Designing a minibinder for a fly phosphotyrosine phosphatase

How can a small helical protein grip a surface that mixes oily patches with charges of both signs? The site on this target, a low molecular weight phosphotyrosine protein phosphatase from Diptera, sets aromatic rings and leucines among aspartates, arginines and a lysine. A binder has to cover the nonpolar groups without stranding polar ones away from water.

Target sequence: MKILFVCLANTCRSPMAEAVMRHLLAKEPALGWTVDSAAIADWNVGGLPNARSLEVLRGNGLKSRHISRQIRREDFYEFDFILGMDESNLYDLRKLAPQDCRARIELLGKYRMEEADRIIVDPYFEKGIRGFKRCYNQIVVCCRNFIEQNRTACSGQDDSNYFGVLCPD

Starting binder, 84 residues: MDFNLSKKDKENLYIIYSKMSKLSYDELKKEFKKIAKGFTKETFKNYYKFFEDVAKNSKFEFIRKNAKKLYKIAKEIEIERDKQ

Predicted structure:
């Protein structure tokens, strides 16, 4: 399965989500899933993740070497899931998607099972690191639940039988 | 890609683009007015160059349309300011 995380500039939330998901998937290498991230906008293409995102990741033993890129038309065919962080991302993604889009376009926060609000709010303009830590904690929960719920979605591939991720029933 | 846009200009673009999907034309113009309060004629010109480049070169019609909208809004703001 191929997963693409998207936010406005690909500097704060989506590179953080990519790093978290890559770490979680490294614990289940037999899934063979891959992850990337991209921006809606192009003004930060070629840039590194926000320093506060990198600080939060480092504090949790993670890192990112991601180079910001803009989403491409090919992404809508190459990825199985394209996951936005907030409603603006989701709106833009649906406007960008071709009519024959292969990818499932969803809100990452959809996988917050116990929360009424499923928005990972952009922390960019918040002072300090607290907003970025909040996003990190939300992203970890969502990525973990995403893997749990979609592990059986690979049932069209024999690797689901390989991992024992089959539904017991 | 670098249209003489400062770090502050990129932050301003971040603010505007983050709100576009939630705002009407008039509401978006009001937000852009707040950001543009201190703009010189040269600053406006740099934003025009950026929006024109996006409007010409993006492979996504939606992104081109958004850049054209922002160009129009910025132009209206500058014109209204010049009349004062």
């Amino acid at each position: 399965m191929k997963i693409l995380f998207v936010c406005l500039a690909n500097t704060c939330r989506s590179p953080m989500a990519e790093a978290v998901m890559r770490h979680l998937l490294a614990k289940e290498p037999a899934l063979g899933w891959t992850v990337d991230s991209a921006a809606i906008a192009d003004w930060n293409v070629g840039g590194l993740p926000n320093a506060r995102s990198l600080e939060v990741l480092r504090g949790n033993g993670l890192k990112s070497r991601h180079i910001s890129r803009q989403i491409r038309r090919e992404d809508f065919y190459e990825f199985d899931f394209i996951l936005g962080m907030d409603e603006s991302n989701l709106y833009d993604l649906r406007k960008l998607a071709p009519q024959d889009c292969r990818a499932r376009i969803e809100l990452l926060g959809k996988y917050r099972m116990e929360e009424a609000d499923r928005i990972i709010v952009d922390p960019y303009f918040e002072k300090g690191i607290r907003g970025f830590k909040r996003c990190y904690n939300q992203i970890v929960v969502c990525c973990r639940n995403f893997i749990e719920q979609n592990r059986t979605a690979c049932s069209g591939q024999d690797d689901s039988n390989y991992f024992g991720v089959l539904c017991p029933d | 890609m670098d249209f003489n846009l400062s770090k502050k200009d990129k932050e301003n673009l971040y603010i505007i683009y983050s709100k576009m999907s939630k705002l009407s034309y008039d509401e978006l113009k009001k937000e852009f007015k707040k950001i543009a309060k201190g703009f010189t004629k040269e600053t406006f010109k740099n934003y025009y160059k950026f929006f024109e480049d996006v409007a010409k070169n993006s492979k996504f019609e939606f992104i081109r349309k958004n850049a054209k909208k922002l160009y129009k809004i910025a132009k209206e703001i500058e014109i209204e300011r010049d009349k004062q």

Every structure and outcome here is a computed prediction, with no measured affinity behind it.

At the start, the binder's helix 1 lies along the target's loop residues Leu8, Trp43, Asp122, Tyr124 and Phe125, and its helix 3 also reaches Trp43. A binder loop and helix 4 cover a second patch around the target's Phe76 and Leu96. Each candidate is made from the best design so far and compared with it, and changes always name binder residues.

Candidate 1. Problem: Does Y17F/F50T make this a weaker binder in the prediction? Solution: Yes, far weaker. Before the changes, Tyr17 in helix 1 rests on the target's Leu8 and Trp43, and Phe50 in helix 3 also meets Trp43. Afterwards, no reliable bound arrangement emerges. Replacing a ring with small, polar threonine seems more disruptive than removing a hydroxyl, but this pair cannot separate the two. Both are dropped.

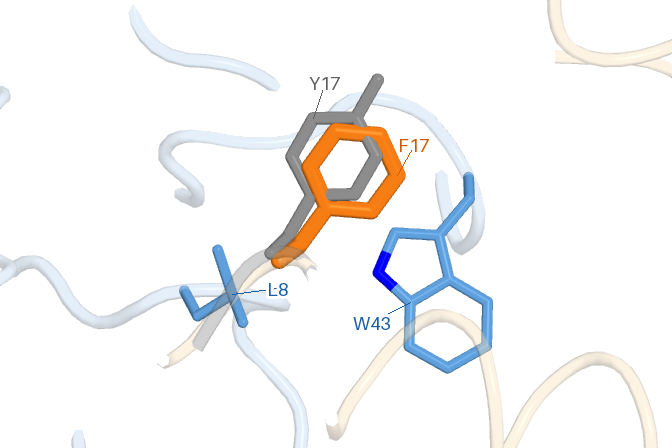
Y17F beside the target's Leu8 and Trp43, with the old side chain gray, the new one orange and target residues blue. Here and below, any dashes link polar atoms that lie close in one sampled model; the discussion ignores those that don't recur across predictions.

Candidate 2. Problem: What happens to predicted affinity when F60K is introduced? Solution: It falls steeply. The binder's loop residue Phe60 sits against the target's Ile71, Arg72, Arg73, Phe76 and Leu96, whereas the lysine variant cannot be placed with confidence. Lysine probably fails to fill this ring-sized space and brings positive charge near the arginines. Phe60 stays.

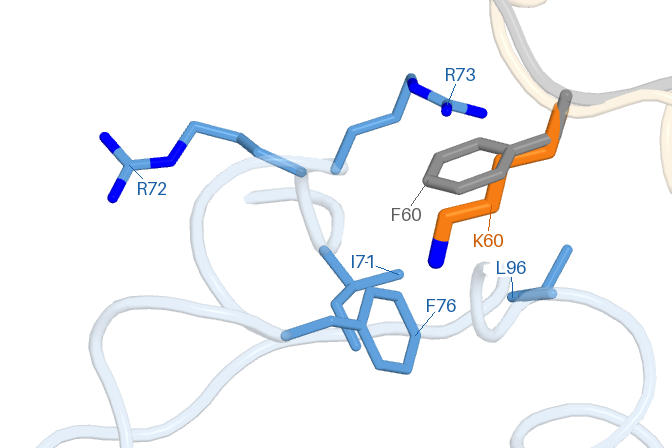
F60K overlaid on the earlier pose, with the target's Ile71, Arg72, Arg73, Phe76 and Leu96.

Candidate 3. Problem: Assume M1N/E11M is introduced. Is binding predicted to drop? Solution: No, it stays about level. Position 1 makes no lasting target contact either way. In helix 1, Glu11 touches the target's Tyr124, and methionine extends that contact to Phe125. The extra nonpolar contact brings no evident gain, and neither change is kept.

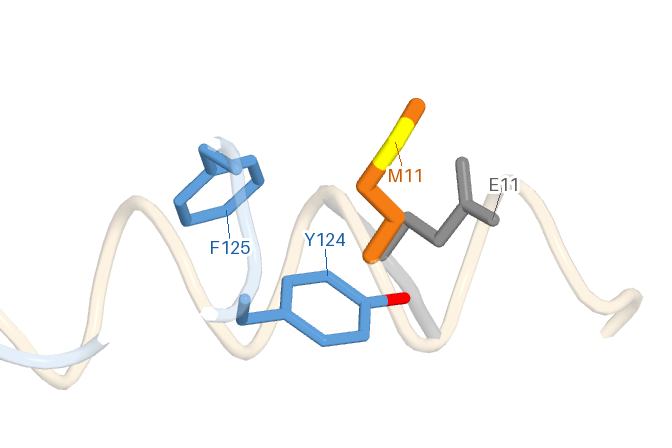
E11M with the target's Tyr124 and Phe125.

Candidate 4. Problem: Is S21I/V54I expected to weaken the binder? Solution: No, predicted binding is essentially unchanged. Ser21 in helix 1 hydrogen-bonds to the target's Ser88 and touches Tyr91; isoleucine touches both but cannot make the bond. In helix 3, Ile54 reaches the target's Asp42, which valine only grazes. Added packing may offset the lost bond. The starting design remains the reference.

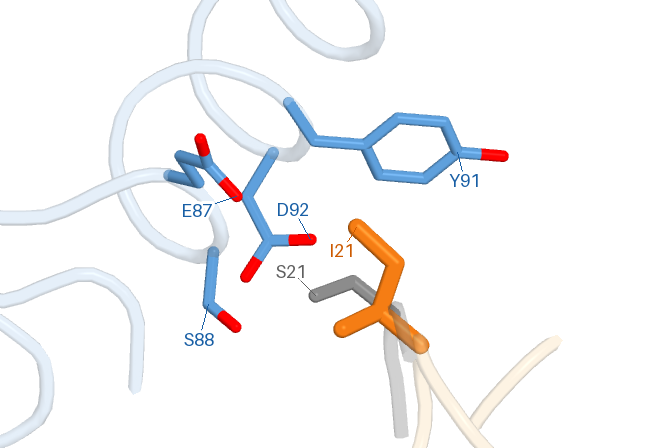
S21I near the target's Glu87, Ser88, Tyr91 and Asp92.

Candidate 5. Problem: How does modelled affinity respond to Y14H/I15Y? Solution: It rises sharply. Both changes lie in helix 1. His14 keeps tyrosine's hydrogen bond to the target's Asp122 and its contacts with Leu8, Trp43, Tyr124 and Phe125, giving up only Ala9. Tyr15, like isoleucine, leans on the target's Phe125. The smaller histidine may fit its pocket more comfortably, and Tyr15 may add ring-to-ring packing, though neither can be credited alone. This becomes the best design so far.

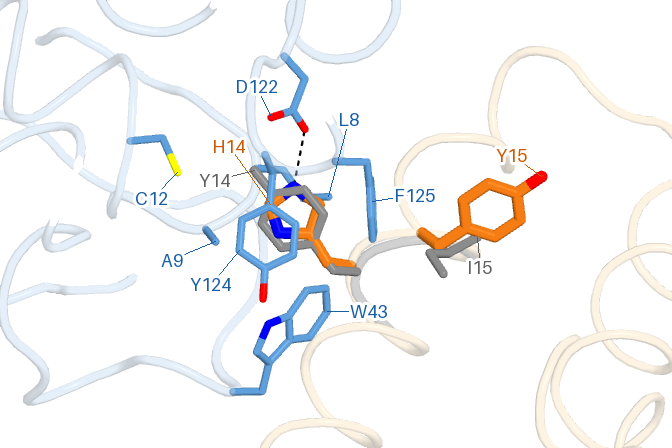
Y14H/I15Y among the target's Leu8, Ala9, Cys12, Trp43, Asp122, Tyr124 and Phe125.

Candidate 6. Problem: Suppose F62E is made. Is binding predicted to drop? Solution: Yes, severely. Phe62 in helix 4 nestles among the target's Tyr91, Asp92, Lys95 and Leu96; with glutamate, the model finds no convincing complex. A carboxylate beside Asp92 and Leu96 probably costs more than any attraction to Lys95 repays. Phe62 is retained.

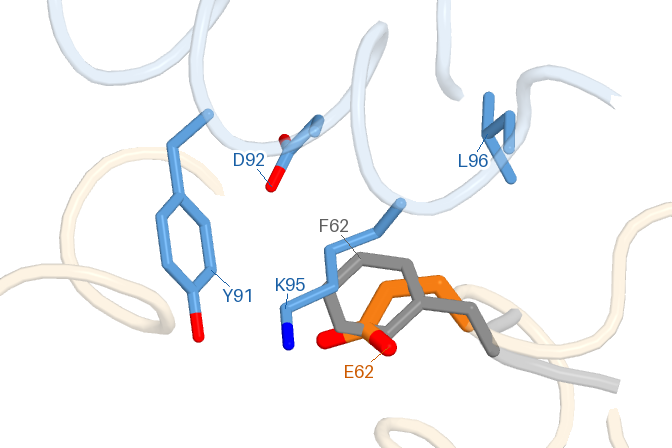
F62E overlaid on the earlier pose, with the target's Tyr91, Asp92, Lys95 and Leu96.

Candidate 7. Problem: Does Y15I/F62K make a weaker binder by computation? Solution: Yes, much weaker. The changes remove the binder's rings facing the target's Phe125 and the Tyr91 to Leu96 patch, and the docking becomes uncertain. The starting design docks with Ile15, so suspicion falls mainly on Lys62, suggesting that this patch resists charge of either sign. Neither change survives.

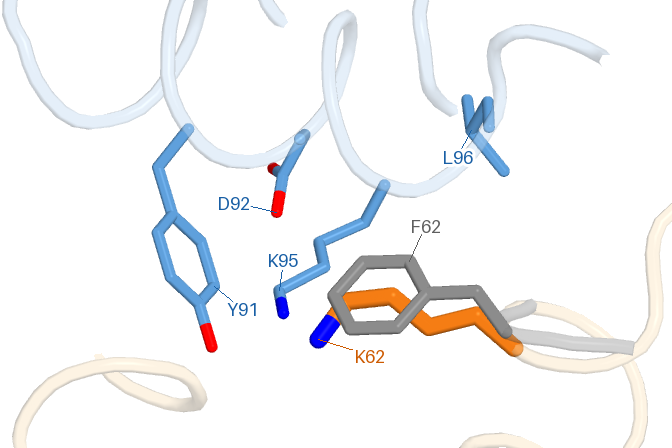
F62K with the target's Tyr91, Asp92, Lys95 and Leu96.

Candidate 8. Problem: What becomes of predicted affinity with Y17M/S21H? Solution: It falls. Met17 still meets the target's Leu8 and Trp43, and His21 touches Ser88 and Tyr91, but the hydrogen bond to Ser88 disappears. The binder's Glu11 gains one to the target's Tyr124, without making up the loss. Either the missing flat ring at 17 or a poorly fitting histidine could be responsible. The pair is set aside.

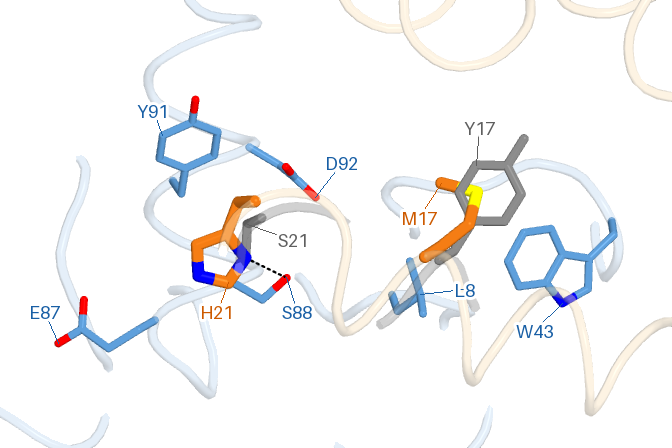
Y17M/S21H with the target's Leu8, Trp43, Glu87, Ser88, Tyr91 and Asp92.

Candidate 9. Problem: If Y15W is introduced, is binding expected to drop? Solution: Yes, it is predicted to drop. Tryptophan contacts the target's Phe125 just as tyrosine does, and the bond from the binder's Glu11 to the target's Tyr124 appears again. These contacts do not explain the decline; perhaps the double ring is too bulky. Tyr15 stays.

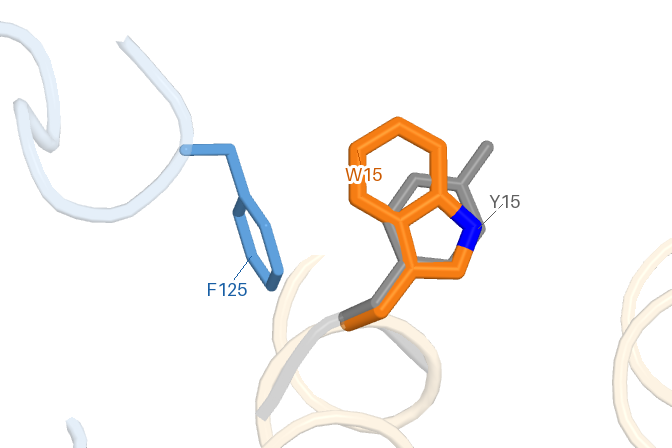
Y15W against the target's Phe125.

Candidate 10. Problem: Does F50N/F62E weaken the modelled binding? Solution: Yes, greatly. In the best design so far, Phe50 lies against the target's Asp42 and Trp43, while Phe62 covers the patch around Leu96. With both rings replaced, no dependable pose remains. F62E already has this effect alone, so little can be learned about Asn50. Both are discarded.

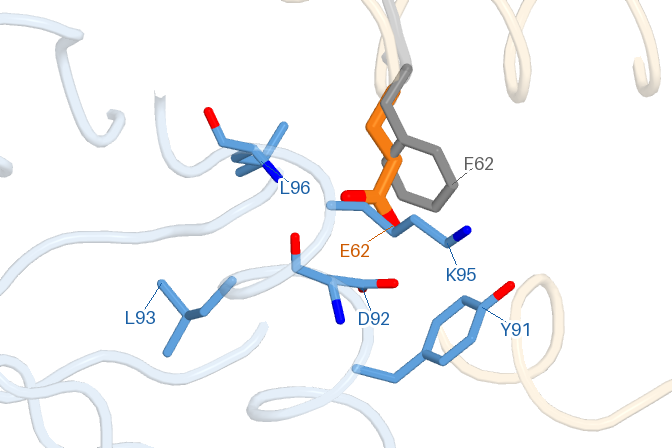
F62E overlaid on the earlier pose, with the target's Tyr91, Asp92, Leu93, Lys95 and Leu96.

Candidate 11. Problem: What happens to computed affinity when F50L/F62L is introduced? Solution: It declines. Leu50 no longer holds contact with the target's Asp42 or Trp43. Leu62 keeps Asp92, Lys95 and Leu96 but misses Tyr91. Being nonpolar is apparently not enough at one or both positions, where a ring offers more reach and a flat face. The phenylalanines stay.

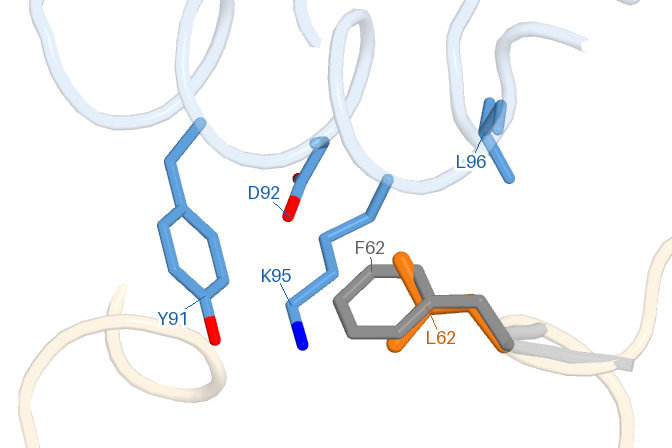
F62L with the target's Tyr91, Asp92, Lys95 and Leu96.

Candidate 12. Problem: Assume S21N is introduced. Is binding predicted to drop? Solution: No, it is predicted to rise. Asparagine keeps serine's hydrogen bond to the target's Ser88 and its contact with Tyr91, and adds bonds to the Ser88 backbone and to Asp92. The binder's Lys59 also settles against the target's Arg73. An amide both donates and accepts hydrogen bonds, and this one seems well sized for partners that isoleucine and histidine leave unbonded. This is now the best design so far.

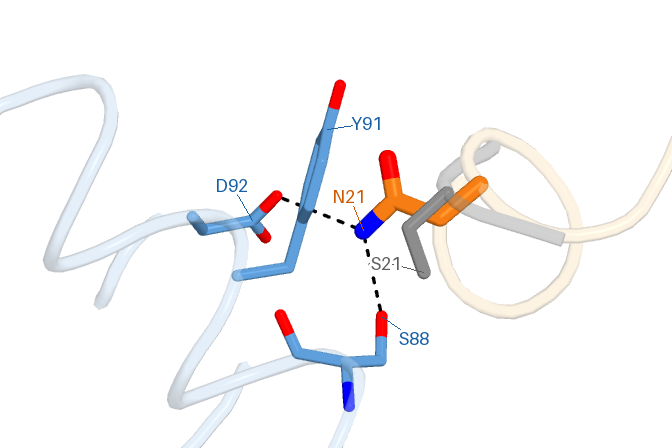
S21N with the target's Ser88, Tyr91 and Asp92.

Candidate 13. Problem: Does F50Y/K59E make a weaker binder in the model? Solution: No, a stronger one. Tyr50 preserves the ring's packing on the target's Asp42 and Trp43 while adding a hydrogen bond to Asp42. In the binder's loop, Lys59 touches the target's Arg73; Glu59 touches Arg72 as well and bonds to Arg73 through its own backbone. The new hydroxyl and the better-matched charge could each help. Both are carried forward.

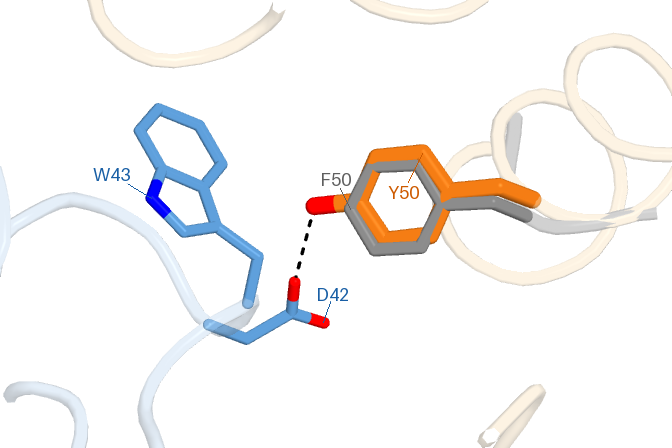
F50Y with the target's Asp42 and Trp43.

Candidate 14. Problem: Where does predicted affinity go with F3H/F62H? Solution: It holds roughly steady. Position 3 has no persistent target contact before or after. His62 loses the target's Tyr91 but keeps Asp92, Lys95 and Leu96, and hydrogen-bonds to Asp92. A flat, largely neutral ring with a polar partner can apparently stand in for phenylalanine. The best design so far is unchanged.

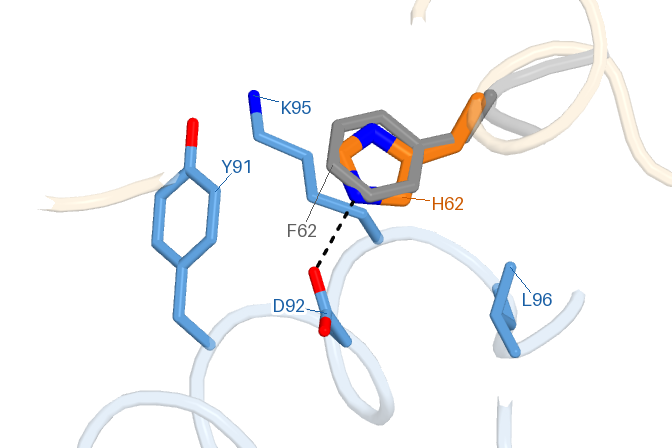
F62H with the target's Tyr91, Asp92, Lys95 and Leu96.

Candidate 15. Problem: Suppose S18F is made. Is binding expected to drop? Solution: Yes, the prediction is weaker. Ser18 in helix 1 only brushes the target's Leu8, and phenylalanine merely skims Leu8, Ser88 and Asp122. Meanwhile the binder's Asn21 loses its bond to the Ser88 backbone. The added bulk probably disturbs that neighbor without finding a pocket of its own. Ser18 stays.

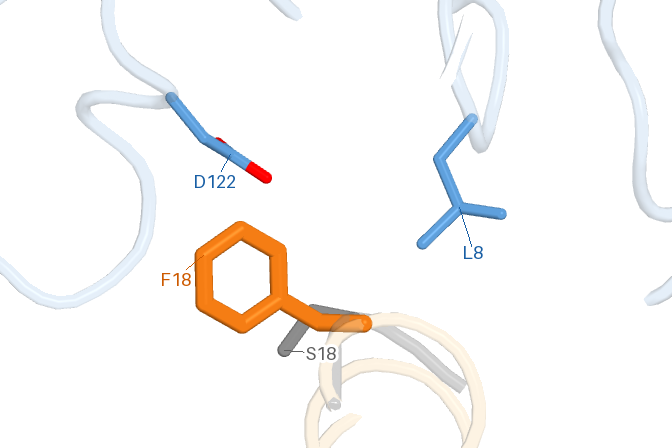
S18F near the target's Leu8 and Asp122.

Candidate 16. Problem: Does K10I/E59K weaken predicted binding? Solution: No, it is about the same. In helix 1, Ile10 still touches the target's Trp43 but lacks lysine's hydrogen bond to its backbone. Lys59 only grazes the target's Arg73, giving up glutamate's closer contacts. This hints that Tyr50 supplies much of the gain in candidate 13, although Ile10 could be masking a loss. Neither change is adopted.

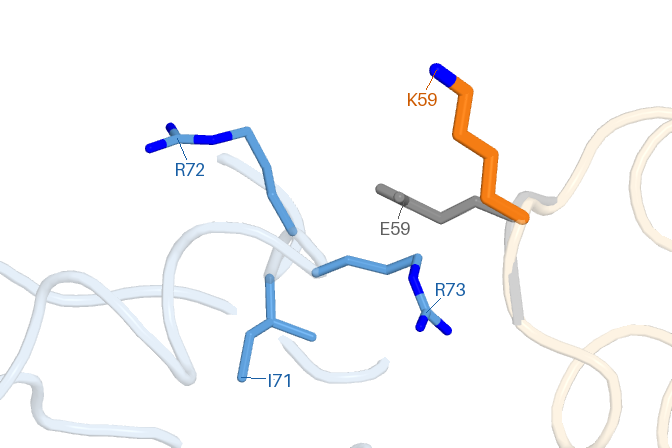
E59K with the target's Ile71, Arg72 and Arg73.

Candidate 17. Problem: What happens to modelled affinity when M1G/F3H is introduced? Solution: It hardly moves. Met1 by now touches the target's Asp42, a contact that glycine loses, and position 3 still has no regular partner. The binder's N-terminal tail appears to contribute little, and it is left as it is.

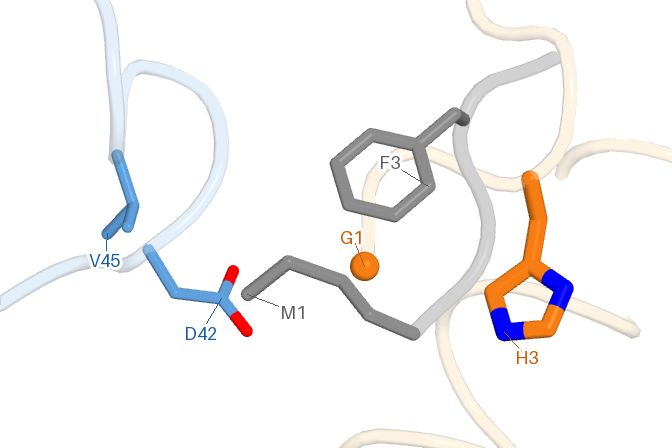
M1G/F3H near the target's Asp42 and Val45.

Candidate 18. Problem: Assume Y15F/Y17F is introduced. Is binding predicted to drop? Solution: No, it stays about level. Phe15 keeps the contact with the target's Phe125, and Phe17 those with Leu8 and Trp43. The rings seem to matter more than their hydroxyls, which also points to F50T as the likelier cause of the loss in candidate 1. The tyrosines are retained.

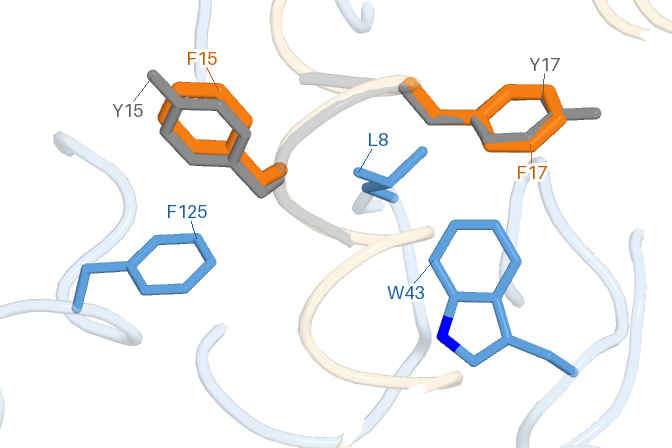
Y15F/Y17F with the target's Leu8, Trp43 and Phe125.

The best design overall is candidate 13, which carries Y14H/I15Y/S21N/F50Y/K59E. It is predicted to bind far better than the start, with a confidently modelled interface.

Final sequence: MDFNLSKKDKENLHYIYSKMNKLSYDELKKEFKKIAKGFTKETFKNYYKYFEDVAKNSEFEFIRKNAKKLYKIAKEIEIERDKQ

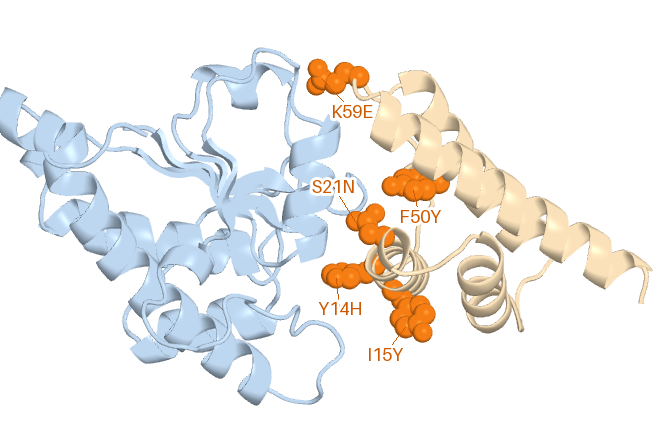
The whole final complex, with the target pale blue, the binder pale orange and side chains that differ from the start as orange spheres.

What does this target want from a binder? The predictions favor rings on both patches. Around the target's Leu8, Trp43 and Phe125, they favor histidine at binder position 14, bonded to Asp122, with tyrosine or phenylalanine at 15 and 17. Position 50 does best with an aromatic ring on Trp43, probably tyrosine for its bond to Asp42. On the second patch, they favor phenylalanine at 60 and phenylalanine or histidine at 62. Between the patches, asparagine at 21 suits the target's Ser88 and Asp92. Positions 1, 3, 10, 11 and 59 appear more forgiving.

The predictions disfavor lysine at 60, either charge at 62, tryptophan at 15 and a bulky ring at 18. Smaller, nonaromatic residues at 50 also look risky, though they appear only alongside other changes.